# Shaping a nanobody against flagellar FliJ

A lone tryptophan stands out on the helical face of the bacterial flagellar protein FliJ, among aromatic and methionine side chains bordered by charged ones. Here a nanobody directed at that face is mutated in rounds, each compared with the parent, the best design so far. Every structure and outcome is computed, and none is measured.

FliJ target: MFFKETRREIHKALIRDREENVRFNEMIIESYQKMEKLYRSYPGRAEREKADEYRKMVSQWKSNLASARGRLAQAKREYDEMYRDKQSLPLIQSGIFEET

Starting nanobody: QVQLVETGGGLVQAGGSLRLSCVASGGTSRIIFWGWFRQAPGKERDFVAGIFLPFGFTYYQDSVKGRFTISRDNAKNTVYLQMNSLKPEDTAVYYCKAPIGTSLLDFEGSMVWGRGTLVTVSS

Predicted structure:
Amino acid sequence: MFFKETRREIHKALIRDREENVRFNEMIIESYQKMEKLYRSYPGRAEREKADEYRKMVSQWKSNLASARGRLAQAKREYDEMYRDKQSLPLIQSGIFEET
Amino acid sequence: QVQLVETGGGLVQAGGSLRLSCVASGGTSRIIFWGWFRQAPGKERDFVAGIFLPFGFTYYQDSVKGRFTISRDNAKNTVYLQMNSLKPEDTAVYYCKAPIGTSLLDFEGSMVWGRGTLVTVSS
Repeated sequence: MFFKETRREIHKALIRDREENVRFNEMIIESYQKMEKLYRSYPGRAEREKADEYRKMVSQWKSNLASARGRLAQAKREYDEMYRDKQSLPLIQSGIFEET
Repeated sequence: QVQLVETGGGLVQAGGSLRLSCVASGGTSRIIFWGWFRQAPGKERDFVAGIFLPFGFTYYQDSVKGRFTISRDNAKNTVYLQMNSLKPEDTAVYYCKAPIGTSLLDFEGSMVWGRGTLVTVSS
């Protein structure tokens, strides 16, 4: 291996993983929203109870989505603090040996 | 301890078809979303297709809609990606991914990837 993978590349991979997790959460929420909408369109107590269960799942997954977005934002802030060229962020603070 | 193994990649001419398989093994049956991603040479990994297992809802990247079909066989713990009308731009390593947490609170910390299967589409 001619180039060692840097902590910078590992951190970029973390950001991508966080982005993928946000996308998974969004698709799960959309799926439960489709089921809520379908069941709420029917007359009947049993169908309304099912729709309410799916609305509860949407609420739970929206909380998970907020957490996933928070983790993504945190990973991006840490990347920016470590690897963006700012006068106040010397490379020694990043604690990595970078390959250029 | 879930493991994902992709198979079915290979070399195919443009316009051809391939069927990828992703087999899950190990200790959890709580996979609720299963996805395919691909990474072309020199590009970042990108979403291709996904399936929401409780209801079978499917999701596709726009560039593969109408050509690719994701499906599931519960008895075999397997997800398939049927790829039709293949184009050279579909050339990539294809990865299977699933969240494997046993609770909603652990969902984001428990992601599993397979090692990938290479698909090469020649012109």

Numbering runs sequentially along each chain, not by an antibody scheme. Mutations are always in the nanobody, and target residues are marked as such.

## Round 1

What does I32D do in CDR1? Predicted affinity falls, so the parent stays. Isoleucine rests against target I28 and W61, whereas aspartate only grazes target Y32. Losing nonpolar contact with little in return is the likely cost.

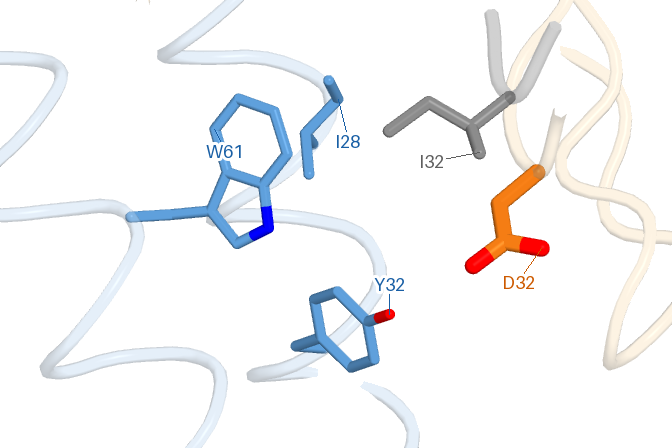
I32D beside target I28, Y32 and W61, with the old side chain gray, the new one orange and target residues blue. Here and below, any dashes link polar atoms that lie close in one sampled model; the text follows the consensus of the predictions, so the two can differ.

## Round 2

How does F107G fare in CDR3? It is predicted to be tolerated, but is not kept. The ring's contact with target W61 gives way to backbone hydrogen bonds with target N64 and R71, which may compensate.

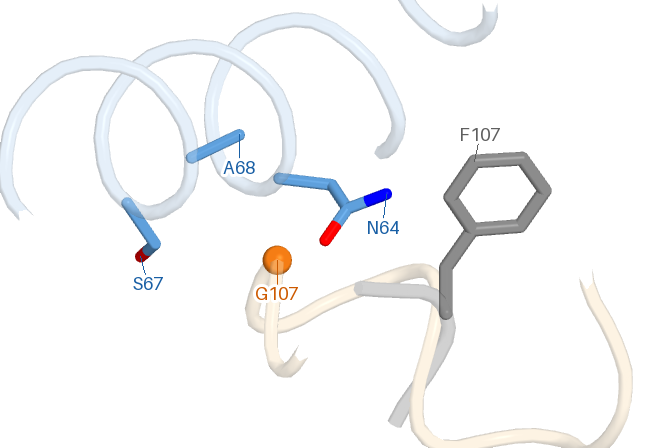
F107G near target N64, S67 and A68, with the parent overlaid on the new pose.

## Round 3

What follows from G35V/F55R? Predicted affinity falls steeply, and the pair is dropped. In the parent, G35 of CDR1 brushes target F24, while F55 of CDR2 meets target Y32, M35 and Y54. The variant cannot be placed reliably, so contacts cannot single out either mutation.

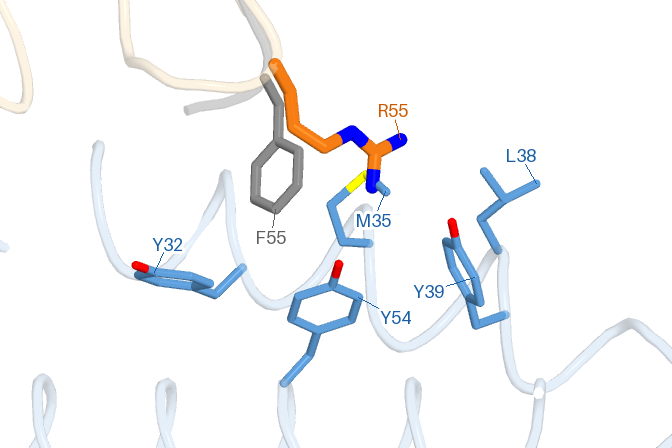
F55R overlaid on the parent's pose, near target Y32, M35 and Y54.

## Round 4

Does E108A in CDR3 make a difference? Predicted affinity holds about level, and the parent remains. Alanine gives up a salt bridge to target R71, and binder D46 loses one to target R23. Neither appears essential.

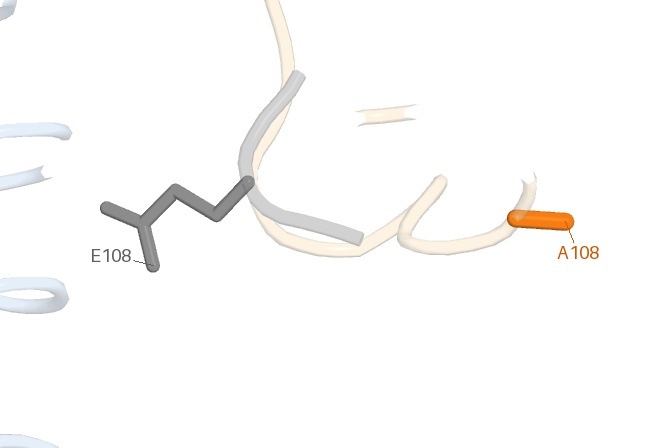
E108A, with the parent overlaid on the new pose and no target residue near enough to draw.

## Round 5

What comes of G35K/F52W? The pair is predicted to be damaging and is discarded. Where glycine only skims target F24, lysine lies against it and bonds with target E20 and N21. In CDR2, the larger ring keeps target I28 and Y32 but trades S31 for F24 and W61. The pose shifts, and contacts lost by binder I32, F33 and F37 may outweigh the gains.

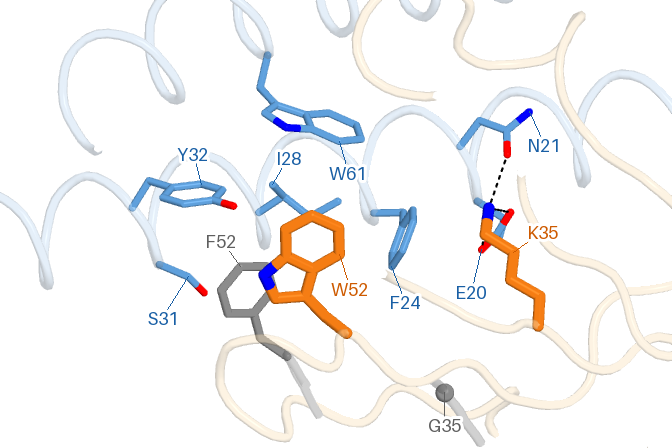
G35K/F52W among target E20, N21, F24, Y32 and W61.

## Round 6

Where does F55G lead? Predicted affinity rises, making this the new parent. The ring's packing against target Y32, M35 and Y54 shrinks to a faint touch on M35, while binder I32 gains target Y32. Glycine may let CDR2 and its neighbours settle more comfortably.

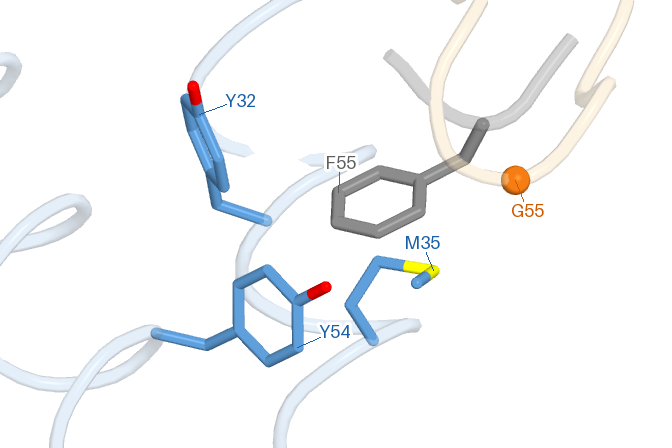
F55G beside target Y32, M35 and Y54.

## Round 7

How does CDR3 take P99Y? Predicted affinity falls, and proline stays. Tyrosine keeps proline's contact with target F24 and adds W61, but binder Y59 loses its hydrogen bond to the backbone of target M27. The added bulk may disturb the fit elsewhere.

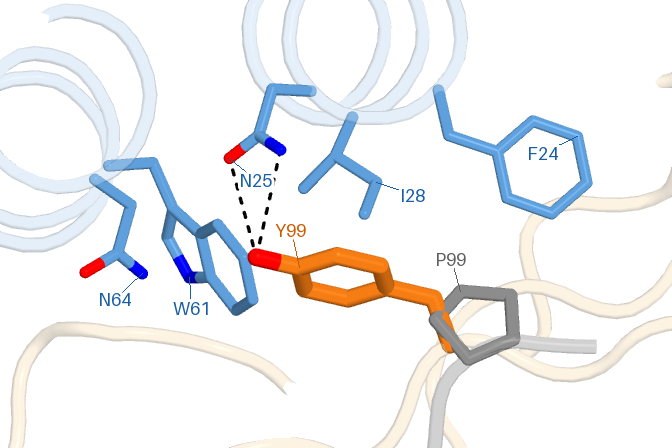
P99Y near target F24, I28 and W61.

## Round 8

What happens with F52L/Y59R in CDR2? The pair is predicted to be severely damaging and is rejected. The parent's F52 covers target S31, Y32 and M35, while its Y59 lies along target M27 and E30 and hydrogen-bonds to S31. No dependable pose emerges for the variant, and the loss of either ring could be responsible.

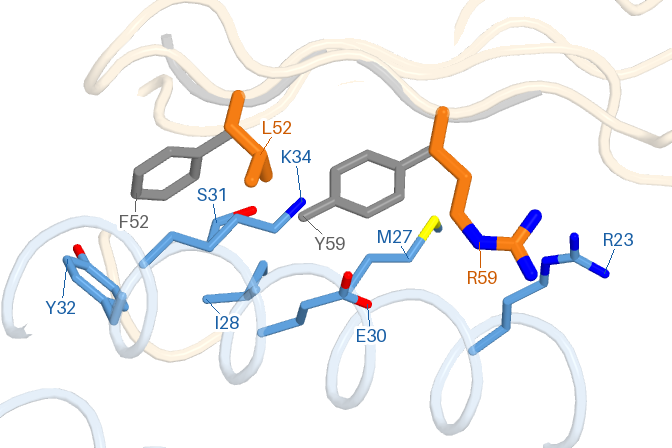
F52L/Y59R overlaid on the parent's pose, near target M27, E30, S31 and Y32.

## Round 9

What is the effect of I32D/G101R? Predicted affinity rises, and both carry forward. Isoleucine's packing against target I28, Y32 and W61 narrows to Y32 alone, now with a hydrogen bond. In CDR3, glycine skims target W61, but arginine finds no lasting partner. The pose shifts, bringing binder P99 and M111 onto target W61. Since I32D alone lowers predicted affinity in round 1, its effect may depend on G55, R101 or both.

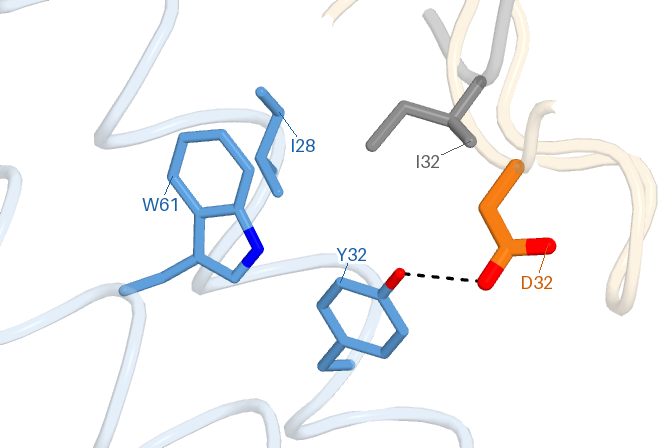
I32D beside target I28, Y32 and W61.

## Round 10

What does K97A do in CDR3? Predicted affinity falls sharply, so lysine is retained. Its long chain lies against target F24, whereas alanine makes no stable contact and the pose moves. Lysine's hydrocarbon stem may help seat the nanobody.

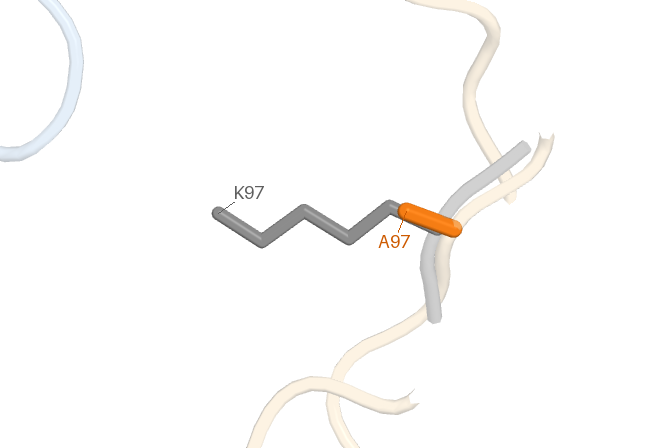
K97A, with the parent overlaid on the new pose and no target residue within drawing range.

## Round 11

How does R30K fare in CDR1? It is predicted to be tolerated, and the parent is unchanged. Neither side chain engages FliJ consistently, and the positive charge is preserved.

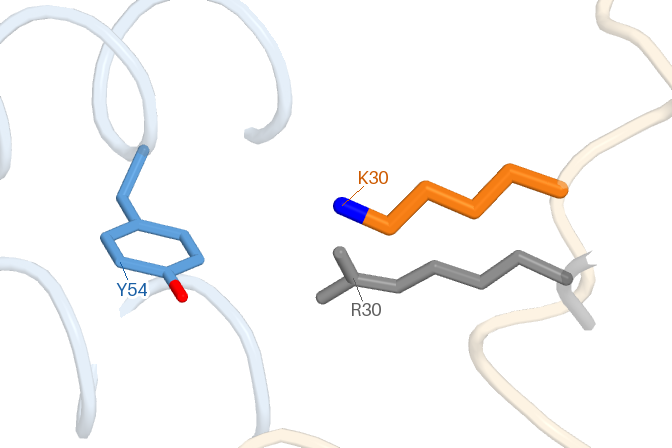
R30K with target Y54.

## Round 12

What does F52A bring? Predicted affinity falls, and the mutation is set aside. Phenylalanine spans target S31, Y32 and M35, while alanine scarcely reaches S31. Binder M111 also leaves target W61, and new contacts from binder D32 and R45 apparently cannot compensate.

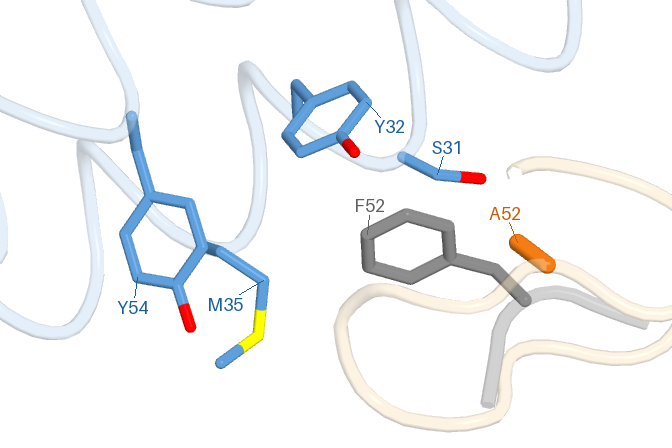
F52A beside target S31, Y32 and M35.

## Round 13

Where does T28N/L105S/G109V lead? The trio is predicted to be advantageous and becomes the parent. Binder positions 28 in CDR1 and 105 in CDR3 have no regular contact before or after, but valine at 109 reaches target W61, unlike glycine. Binder F107 gains target W61 and N64, and binder K97 forms a salt bridge with target E20. Valine is a plausible contributor, though it is never tested alone.

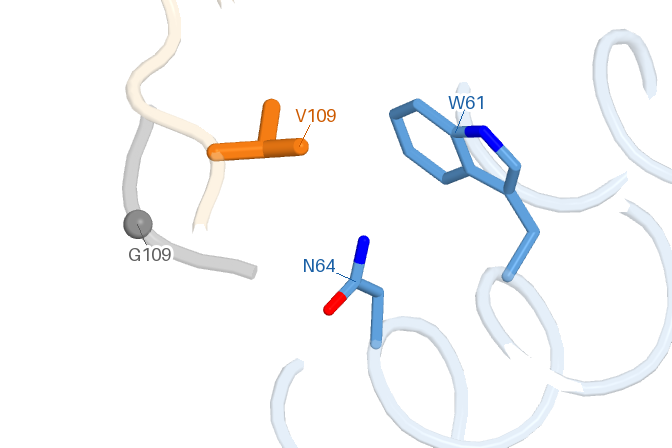
G109V near target W61 and N64, with the parent overlaid on the new pose.

## Round 14

What comes of F52A/P99Y/L104P? Predicted affinity falls far below the parent's, and none is kept. Alanine again barely meets target S31, tyrosine extends from target W61 to F24 and I28, and CDR3 position 104 stays unengaged. Binder F37, K97 and M111 each lose a contact. The result fits rounds 7 and 12, while the share of L104P is unknown.

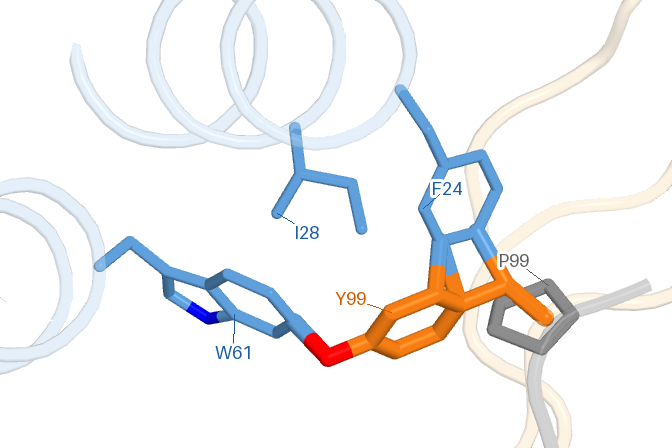
P99Y near target F24, I28 and W61, with the parent overlaid on the new pose.

## Round 15

How does S29F/P54V/P99Y, one mutation per CDR, turn out? It is predicted to be highly damaging, so the parent stands. Beforehand, binder S29 has no settled partner, binder P54 grazes target M35 and Y54, and binder P99 presses on target W61. The variant has no trustworthy pose to explain the result, although replacing two prolines could reshape the loops.

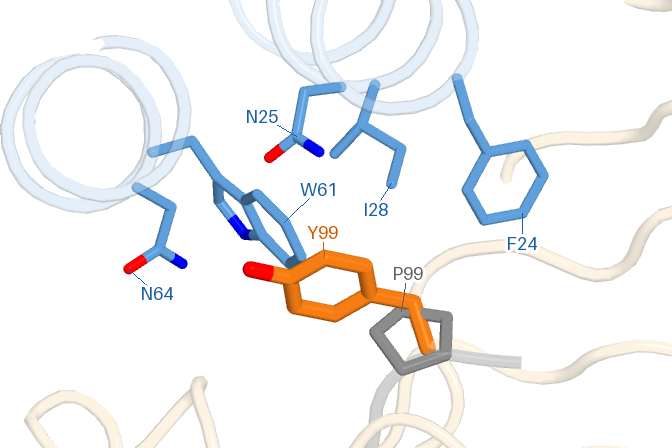
P99Y overlaid on the parent's pose, near target F24, I28 and W61.

## Round 16

What follows from F52A/P99L/M111S? Predicted affinity falls heavily, and the set is dropped. Alanine only brushes target M27 and S31, leucine trades target W61 for F24, and serine in CDR3 loses methionine's hold on both. Binder P54 moves onto the patch vacated by its neighbour F52, while binder K97 loses its salt bridge to target E20. Thinner packing probably contributes, but no single mutation can be blamed.

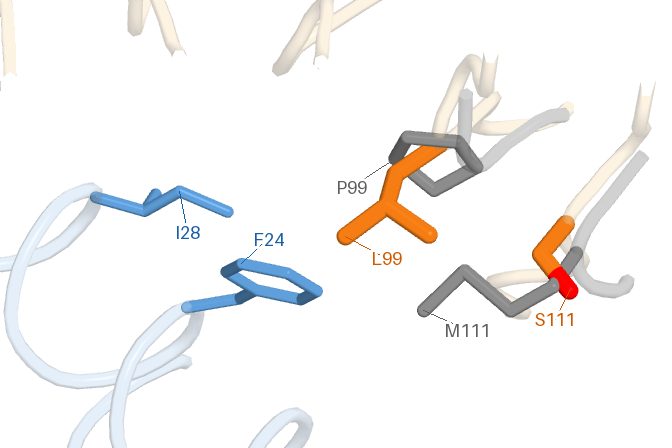
P99L/M111S near target F24 and I28, with the parent overlaid on the new pose.

## The resulting design

The best design comes from round 13 and carries T28N/I32D/F55G/G101R/L105S/G109V. Its predicted affinity is far above that of the start, and its interface is modelled with confidence.

Final nanobody: QVQLVETGGGLVQAGGSLRLSCVASGGNSRIDFWGWFRQAPGKERDFVAGIFLPGGFTYYQDSVKGRFTISRDNAKNTVYLQMNSLKPEDTAVYYCKAPIRTSLSDFEVSMVWGRGTLVTVSS

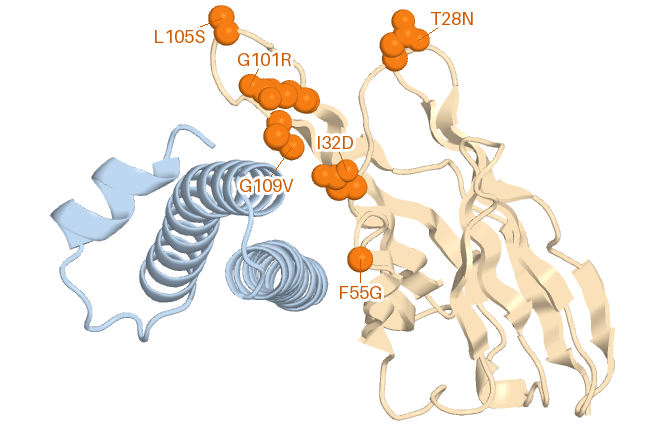
The final complex, with FliJ pale blue, the nanobody pale orange and side chains that differ from the start as orange spheres.

## What FliJ wants from a binder

The predictions favor nonpolar cover around target W61, supplied by binder P99, F107, V109 and M111. They also favor phenylalanine at binder position 52, against target S31, Y32 and M35, and lysine at binder position 97, lying on target F24 and pairing with E20. Binder F33, F37, F47, F57 and Y59 line the helix, and framework E44 and R45 pair with target R16 and D17, though none of these is tested alone.

Glycine is preferred to phenylalanine at binder position 55, while aspartate at 32 appears acceptable when it can hydrogen-bond to target Y32. The predictions argue against alanine at binder positions 52 and 97 and tyrosine at 99. A larger side chain can touch more of FliJ and still lower predicted affinity.